The target was an ABM domain-containing protein from Pseudomonas.

Target sequence (residues cited without a prefix): MTIEAVTTVKIRAREVDSKKVEDQLAMGAAVLSRAAGCLNCLYTRRFSRSPEWILSTYWVDRASMAENMSSHQMQDFIRDIYECSLEVDFRCFVADGK

Starting antibody Fv (heavy chain H: and light chain L:, each numbered sequentially): VH: QVQLVQSGAEVKKPGSSVKVSCKASGGSIRKFAVSWVRQAPGQGLEWMGWIRSFLDITNYAQKFQGRVIITADESSNTAYMELNSLKSEDTAVYYCAKQKQDADGFFFSLSGHGMDIWGQGTMVTVSS VL: DIVLTQTPLSLPVSLGDQASISCRSSQSQDEDFDENNLHWYLQKPGQSPKLLIYKASERYSGVPDRFSGSGSGTDFTLKISRVEAEDLGVYFCSQRYEKGKYTFGAGTKLELK

Backbone model:
Amino acid sequence: MTIEAVTTVKIRAREVDSKKVEDQLAMGAAVLSRAAGCLNCLYTRRFSRSPEWILSTYWVDRASMAENMSSHQMQDFIRDIYECSLEVDFRCFVADGK
Amino acid sequence: QVQLVQSGAEVKKPGSSVKVSCKASGGSIRKFAVSWVRQAPGQGLEWMGWIRSFLDITNYAQKFQGRVIITADESSNTAYMELNSLKSEDTAVYYCAKQKQDADGFFFSLSGHGMDIWGQGTMVTVSS
Amino acid sequence: DIVLTQTPLSLPVSLGDQASISCRSSQSQDEDFDENNLHWYLQKPGQSPKLLIYKASERYSGVPDRFSGSGSGTDFTLKISRVEAEDLGVYFCSQRYEKGKYTFGAGTKLELK
Repeated sequence: MTIEAVTTVKIRAREVDSKKVEDQLAMGAAVLSRAAGCLNCLYTRRFSRSPEWILSTYWVDRASMAENMSSHQMQDFIRDIYECSLEVDFRCFVADGK
Repeated sequence: QVQLVQSGAEVKKPGSSVKVSCKASGGSIRKFAVSWVRQAPGQGLEWMGWIRSFLDITNYAQKFQGRVIITADESSNTAYMELNSLKSEDTAVYYCAKQKQDADGFFFSLSGHGMDIWGQGTMVTVSS
Repeated sequence: DIVLTQTPLSLPVSLGDQASISCRSSQSQDEDFDENNLHWYLQKPGQSPKLLIYKASERYSGVPDRFSGSGSGTDFTLKISRVEAEDLGVYFCSQRYEKGKYTFGAGTKLELK
């Protein structure tokens, strides 16, 4: 099975908000893991001087990723993360037409 | 190529409200944040807030929290800024501006990388 | 709260001069989040501001190479290698900070002696 698309969410927050962010990431990852076309969803905390995380979601095709990006679940997730964060950066990557 | 066209000049009385429109063409307002910036005569630039309609997220400068409402209508591809309880010090040119993005398509940062496309400005005069 | 301090506030020049404008931020950029969020704009009389430099050093499309931006942390500089008449106007720096908010410097007026 080939990964055709990836979404990433990078989050920076204050140390006092770290638990709120991790709670939201755990809930978001659970929802995303069940999304149609999702191959895997996981998040890690970066080793840096400020609390930062990256959540990565791997998609079977571009259409599944695009459908998720338009969904209420994705909108709610990003909004909930934004509320407890200093910065949120959302990116999408697609494979070349191999 | 995105272009932003704003509504015309307005003269308002103290205590009233103004709602300025910003119509986009050449691109969808779903794909970028729209900022509002004002400039009083002879003064500098003052950021008021932005909207990212795709995510239904707004962000306001603390100074304007409670008086400004920024909205978007995706069907008309138009953003709006409403400023309530107007005072004479609100006399200014009001600009909308598109925030620059790194790449086409689905790439975004909530705030973008500066404001690359600006509307022509809307003069709002508040006088008794 | 972030304050951007621009110096000088007025910069008289002759055409062909080199010009240098400083912007100092009250708060250091967080380089770990992969961003230099300081930008430069030019506003000519009666016109909307125009983006010149984004991310401290990147020239926006169509901006002549006589404009350059540099700096990091709290200290940033815009340079014009040879001032032309079309470069006259007010230069603003702007910075994005927590939760995506923006602030502007007070501006630097580039004008003929």

All structures and binding outcomes described here were computed, not measured.

In the first design, L:F33->H/L:K99->F, the predicted bond with the target was weaker than in the starting Fv, which remained the running best. L:F33 had rested against K10, I11, R12, E52 and E87, while L:K99 had hydrogen-bonded with Y82, E83 and L86. The variant could not be placed reliably, so the cost could not be traced to either edit.

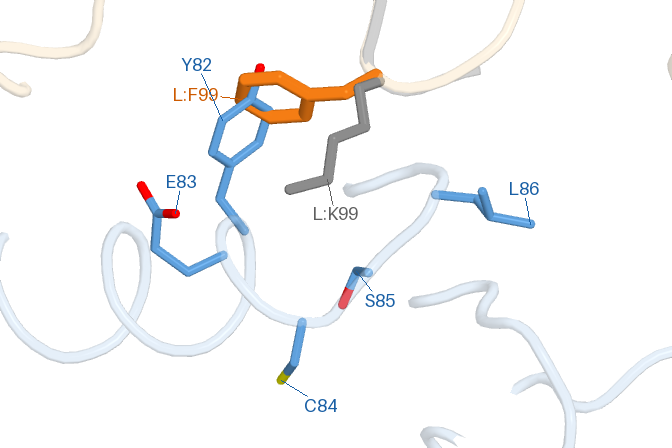
L:K99->F is overlaid on the earlier pose near Y82, E83 and L86, with the old side chain gray, the new one orange and target residues blue. Here and below, any dashes link polar atoms that lie close in one sampled model; the discussion ignores those that don't recur across predictions.

The binder bearing H:F54->V/H:F108->A/L:D30->L/L:D32->P was predicted to engage the target about as tightly as the running best, and was not kept. H:V54 lost the packing on M69, and L:L30 the salt bridge to R12. In possible compensation, L:P32 lay against R12 and E87, and H:A108 traded packing on F90 for a backbone hydrogen bond.

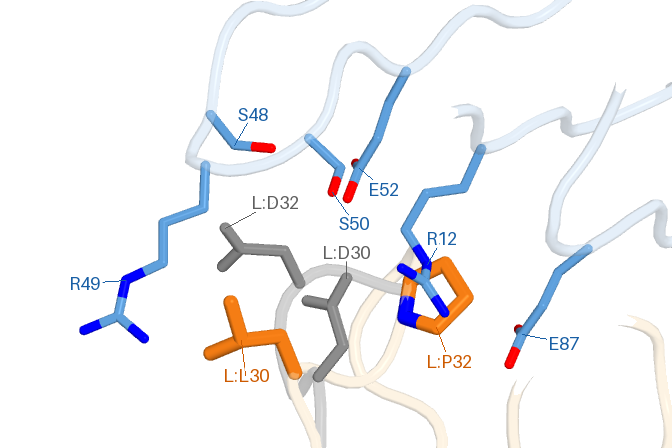
L:D30->L/L:D32->P is shown beside R12, E52 and E87.

The H:L55->K/H:I57->L/H:F107->L/L:D30->T design performed far worse than the running best in the predictions, and gave no dependable pose. The replaced residues had contacted I78, R79, Y82, C92 and R12. A lysine beside hydrophobic I78 and positive R79 may have been unfavorable, although that edit was not isolated.

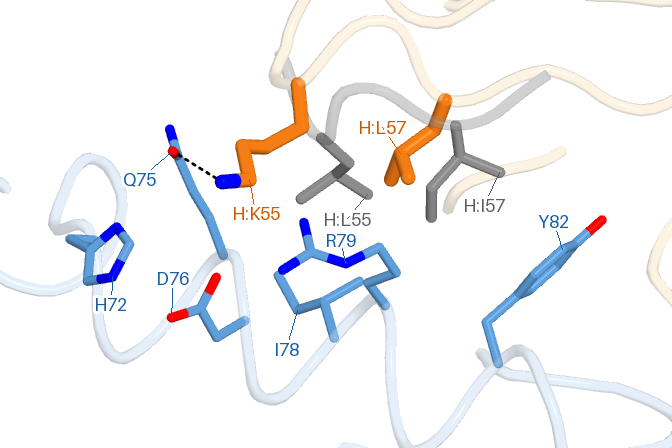
H:L55->K/H:I57->L is shown with I78, R79 and Y82.

With H:L55->E/H:I57->L/L:Y97->T/L:K99->Y, the complex was expected to form less readily than with the running best. Its geometry was uncertain. L:Y97 had only grazed E87, so likelier causes were a charge beside I78 or disturbance around Y82, which both H:I57 and L:K99 had contacted.

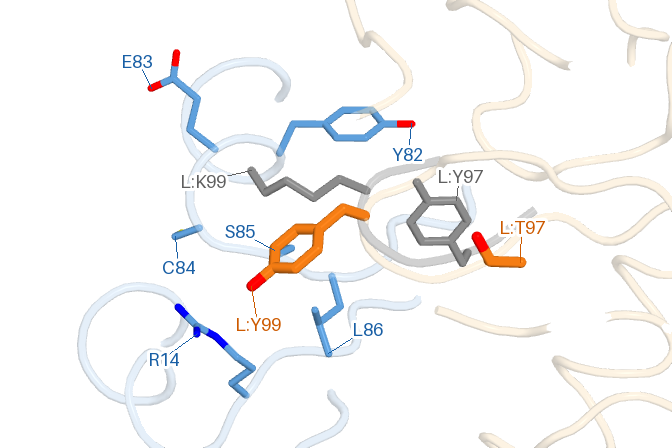
L:Y97->T/L:K99->Y is shown near Y82, S85 and L86.

Under H:F108->Y/H:S109->G, predicted affinity hardly moved, and the running best stood. The ring at H:108 shifted from F90 to M69, exchanging one hydrophobic partner for another. H:109 made only marginal contact, with D89 before and F90 afterward.

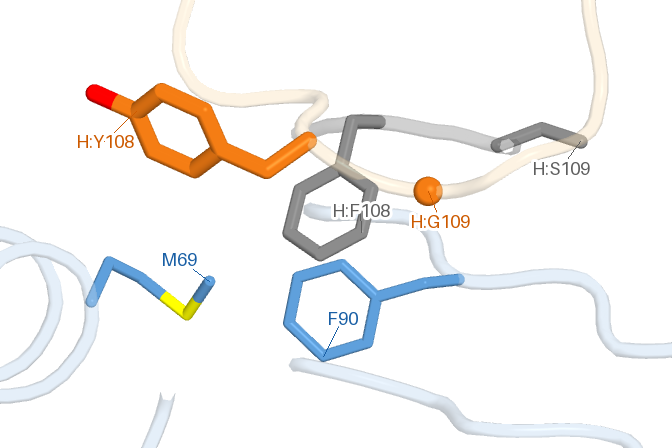
H:F108->Y/H:S109->G is shown with M69 and F90, the old binder superposed on the new pose.

In the H:D56->Q/H:F107->I/H:F108->E/L:K99->I design, the modelled bond was much weaker than in the running best, and no reliable pose emerged. H:D56 had only brushed R79, but the two phenylalanines had packed against C92 and F90. A charge next to F90 and the loss of the lysine amine, which can donate hydrogen bonds to backbone carbonyls, were both plausible costs.

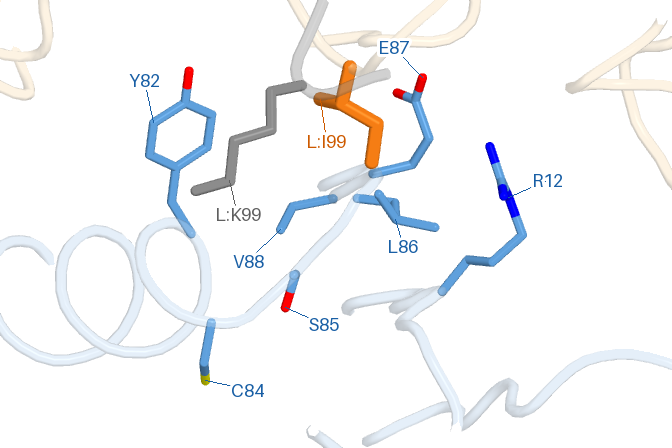
L:K99->I is overlaid on the earlier pose near Y82, S85 and L86.

The binder bearing H:L55->F/L:E31->I was predicted to engage the target more tightly, and became the running best. H:F55 still packed against I78, although the backbone hydrogen bond to R79 was lost. L:I31 lightly touched R12, where the glutamate had made no lasting contact. Elsewhere, L:K99 gained a hydrogen bond to the S85 backbone, and L:D30 no longer sat near the like charge of E52. Either the larger hydrophobic side chain or a less acidic CDR-L1 could have helped.

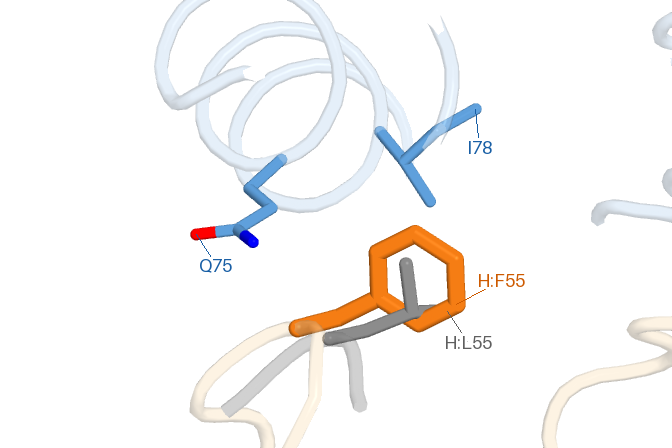
H:L55->F is shown beside Q75 and I78.

The H:F108->I/L:K99->I design was predicted to perform far worse than the new running best, and could not be placed with confidence. H:F108 had held F90 through packing and a backbone hydrogen bond, while L:K99 had bonded with Y82, S85 and L86. Every design replacing this lysine had lost ground, suggesting that its polar contacts mattered, though it was never edited alone.

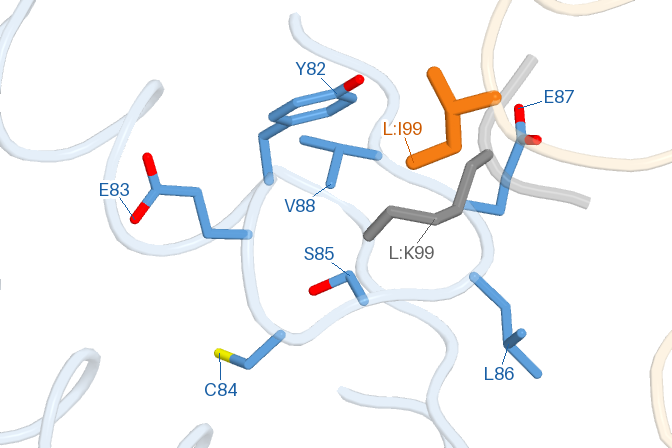
L:K99->I is shown with target residues Y82 through V88.

After H:F106->E/H:F107->W/H:F108->G/H:S109->L, the complex was expected to form more readily, and all four edits were carried forward. H:E106 retained contact with C92 but not M69, while H:W107 moved from R91 to M69 and F90. H:G108 kept the backbone bond to F90 without a side chain. H:L109, replacing a scarcely engaged serine, packed against E87 and D89 and bonded to D89 through its backbone. Together, the edits appeared to seat CDR-H3 better along this target strand.

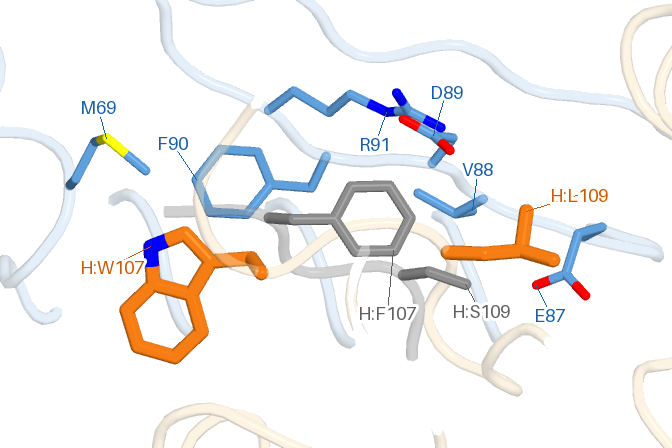
H:F107->W/H:S109->L is shown with M69, E87, D89 and F90.

Under H:L109->Y/L:D34->T, computed affinity fell below that of the running best. H:Y109 kept the packing on D89 but lost E87 and the backbone bond, and L:T34 gave up a faint contact with R46. The H:S111 hydrogen bond to E87 also disappeared, as did the salt bridges from L:D30 and L:D32 to R12, suggesting that both loops had shifted.

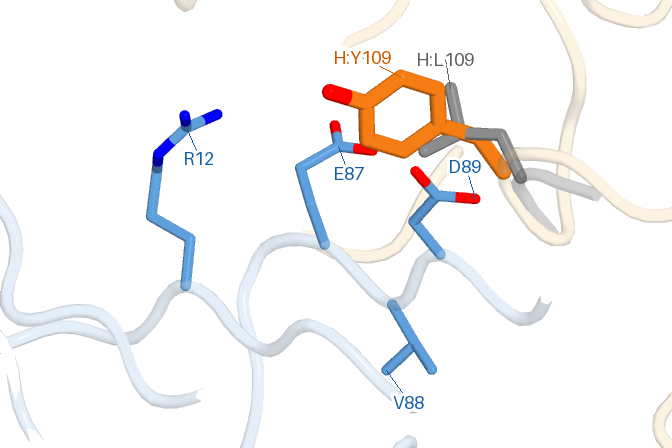
H:L109->Y is shown near R12, E87 and D89.

In the L:D32->F/L:G100->N design, the predicted bond was weaker than in the running best. L:F32 spread over K10 to R12 and E87 to D89 but forfeited the R12 salt bridge, while L:N100 stayed peripheral. H:G108 and H:L109 lost their backbone bonds, and L:E35 approached the like charge of D89. The added packing apparently did not repay these polar costs.

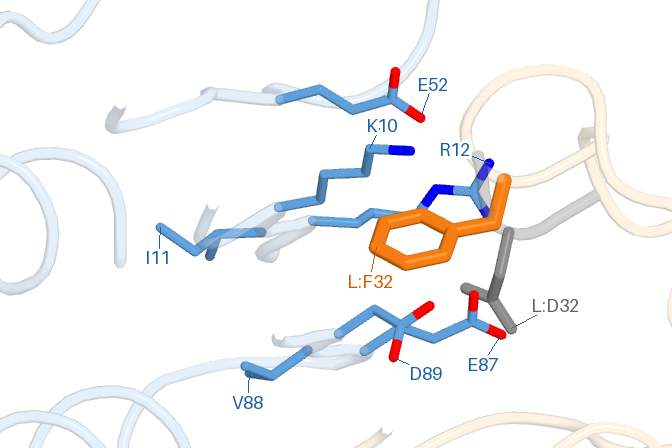
L:D32->F is shown with K10, R12, E87 and D89.

The binder bearing H:F55->M/H:G105->N/H:L109->S/L:D30->G was predicted to engage the target far less tightly than the running best. H:M55 preserved packing on I78 and F90, and H:105 remained marginal. The clearer losses, and so the likelier causes, were the leucine's packing on E87 and D89 and the aspartate's bonds to R12 and S50.

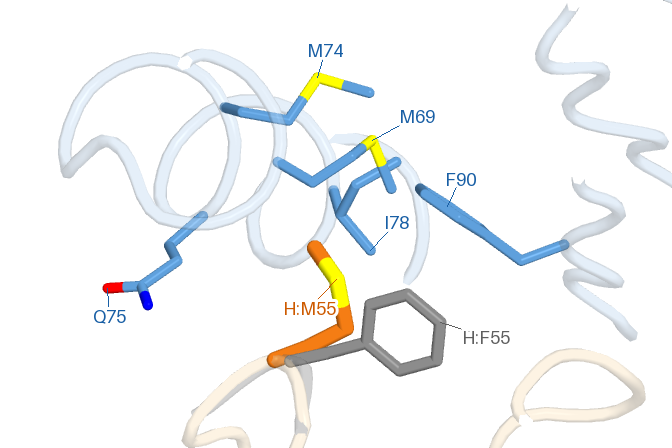
H:F55->M is shown with I78 and F90, the old binder superposed on the new pose.

The H:R30->N/H:W107->V design performed better in the predictions and became the running best. H:N30 dropped a slight contact with S70, and H:V107 kept F90 while releasing M69. Contacts from H:F55 to F90 and from L:D30 to S50 also vanished. These losses did not explain the improvement.

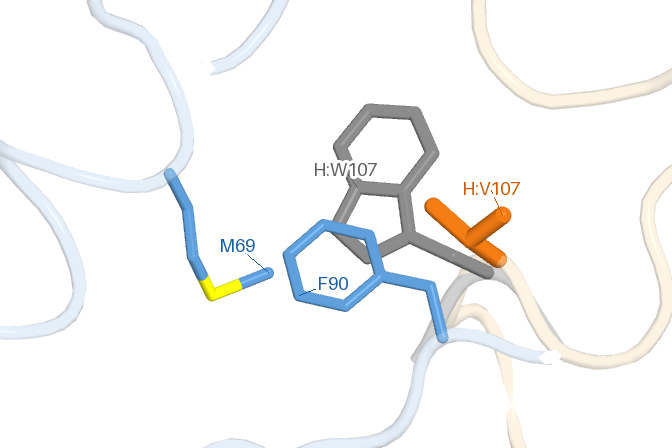
H:W107->V is shown beside M69 and F90.

With H:G108->F/L:Y97->T, the complex was expected to form much less readily than with the running best. L:97 had no stable target contact before or after. The restored phenylalanine reached M69, F90 and C92, but H:V107 lost F90, and H:F54 and H:F55 lost Q75. A ring tolerated in the original loop may have displaced its neighbors in the remodelled one.

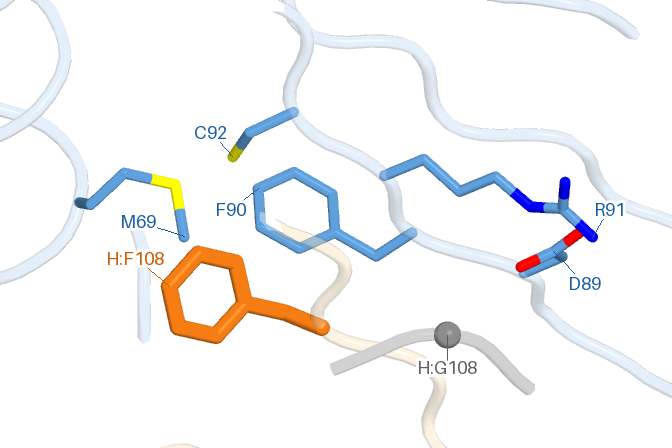
H:G108->F is shown with M69, F90 and C92.

Under H:L109->W/L:D30->L, predicted affinity dropped far below that of the running best. L:L30 exchanged a glancing contact with R12 for a backbone bond to R49. Like the earlier tyrosine, H:W109 packed on D89 but not E87. The hydrogen bonds from H:L110 to V88 and from H:S111 to E87 were lost, suggesting that the bulky ring pushed the loop away from the strand.

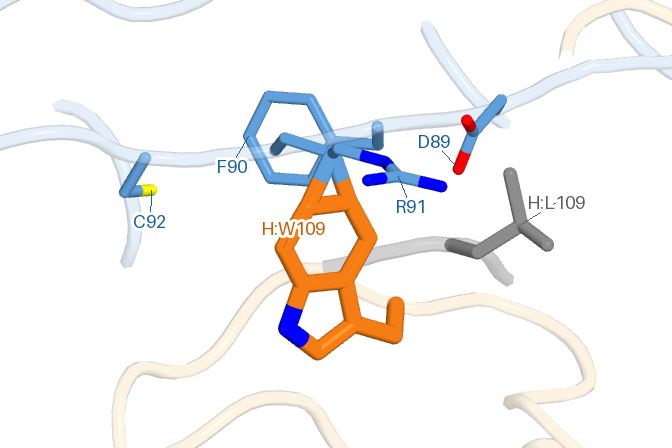
H:L109->W is shown with D89 through C92, the old binder superposed on the new pose.

In the H:L110->P/L:I31->V design, the modelled bond was weaker than in the running best. H:L110 had packed against I78, Y82 and V88 and paired with the V88 backbone. Proline, which has no amide hydrogen to donate, kept only Y82, a likely source of the decline. In addition, L:V31 no longer grazed R12, and L:D32 lost its salt bridge there.

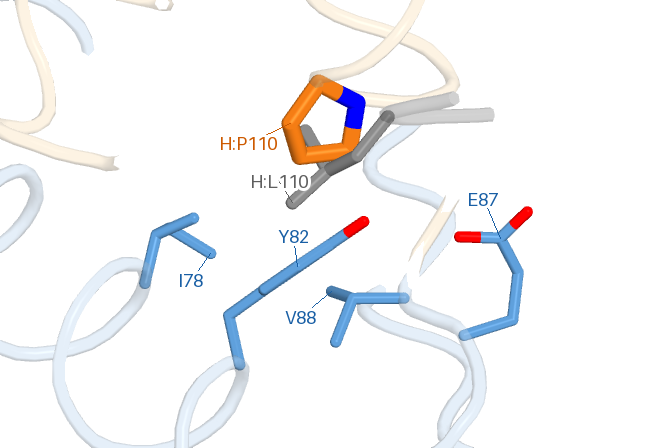
H:L110->P is shown with I78, Y82 and V88.

The binder bearing H:F55->D/H:D56->I/L:D30->E/L:I31->P was predicted to engage the target far less tightly than the running best, and yielded no trustworthy pose. H:F55 had rested on Q75 and I78, whereas the other three residues had only skimmed R79 or R12. As with lysine and glutamate, a charge at H:55 probably suited this surface poorly.

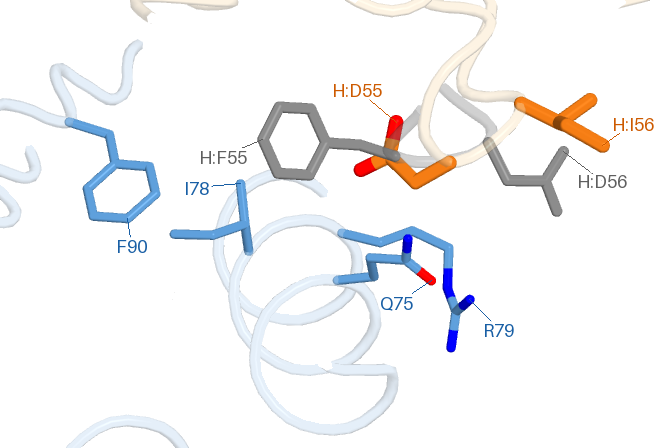
H:F55->D/H:D56->I is overlaid on the earlier pose near Q75, I78 and R79.

The best design overall was the one produced by H:R30->N/H:W107->V. Relative to the start it carried H:R30->N/H:L55->F/H:F106->E/H:F107->V/H:F108->G/H:S109->L/L:E31->I, and it was predicted to bind far better, through a confidently modelled interface.

Final sequence: VH: QVQLVQSGAEVKKPGSSVKVSCKASGGSINKFAVSWVRQAPGQGLEWMGWIRSFFDITNYAQKFQGRVIITADESSNTAYMELNSLKSEDTAVYYCAKQKQDADGEVGLLSGHGMDIWGQGTMVTVSS VL: DIVLTQTPLSLPVSLGDQASISCRSSQSQDIDFDENNLHWYLQKPGQSPKLLIYKASERYSGVPDRFSGSGSGTDFTLKISRVEAEDLGVYFCSQRYEKGKYTFGAGTKLELK

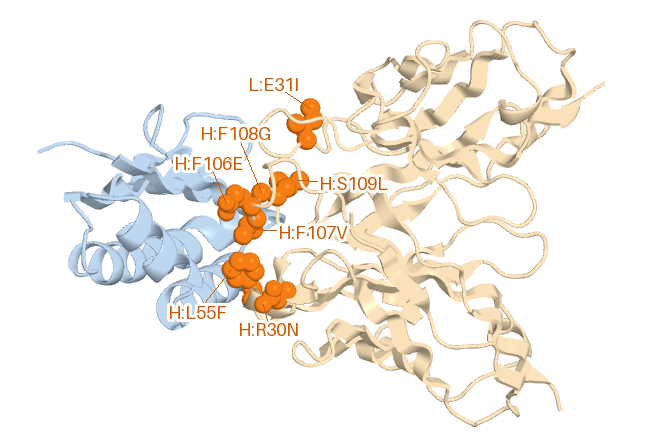
The final complex is shown with the target pale blue, the binder pale orange and the side chains that differ from the start as orange spheres.

The predictions favored a binder whose CDR-H3 followed the target strand from E87 to R91, with backbone hydrogen bonds from H:G108 to F90 and from H:L110 to V88. In that loop they preferred valine at H:107, glycine at H:108 and leucines at H:109 and H:110, supported by H:S111 bonding to E87 and H:D102 pairing with R91. Aromatic and aliphatic side chains at H:W50, H:F54, H:F55 and H:I57 covered the helical surface around Q75, I78 and Y82. The favored light chain kept an aromatic L:F33 across the strands, L:K99 bonded to the backbone of Y82 and S85, and complementary charges at L:D32, L:D34 and L:R96 for R12, R46 and E87, respectively.

Because edits always came in groups, preferences at single positions remained inferences. With that limit, the predictions favored avoiding a charge at H:55, large rings at H:108 or H:109 in the remodelled loop, proline at H:110, replacement of L:K99, and extra packing gained at the expense of backbone hydrogen bonds or salt bridges.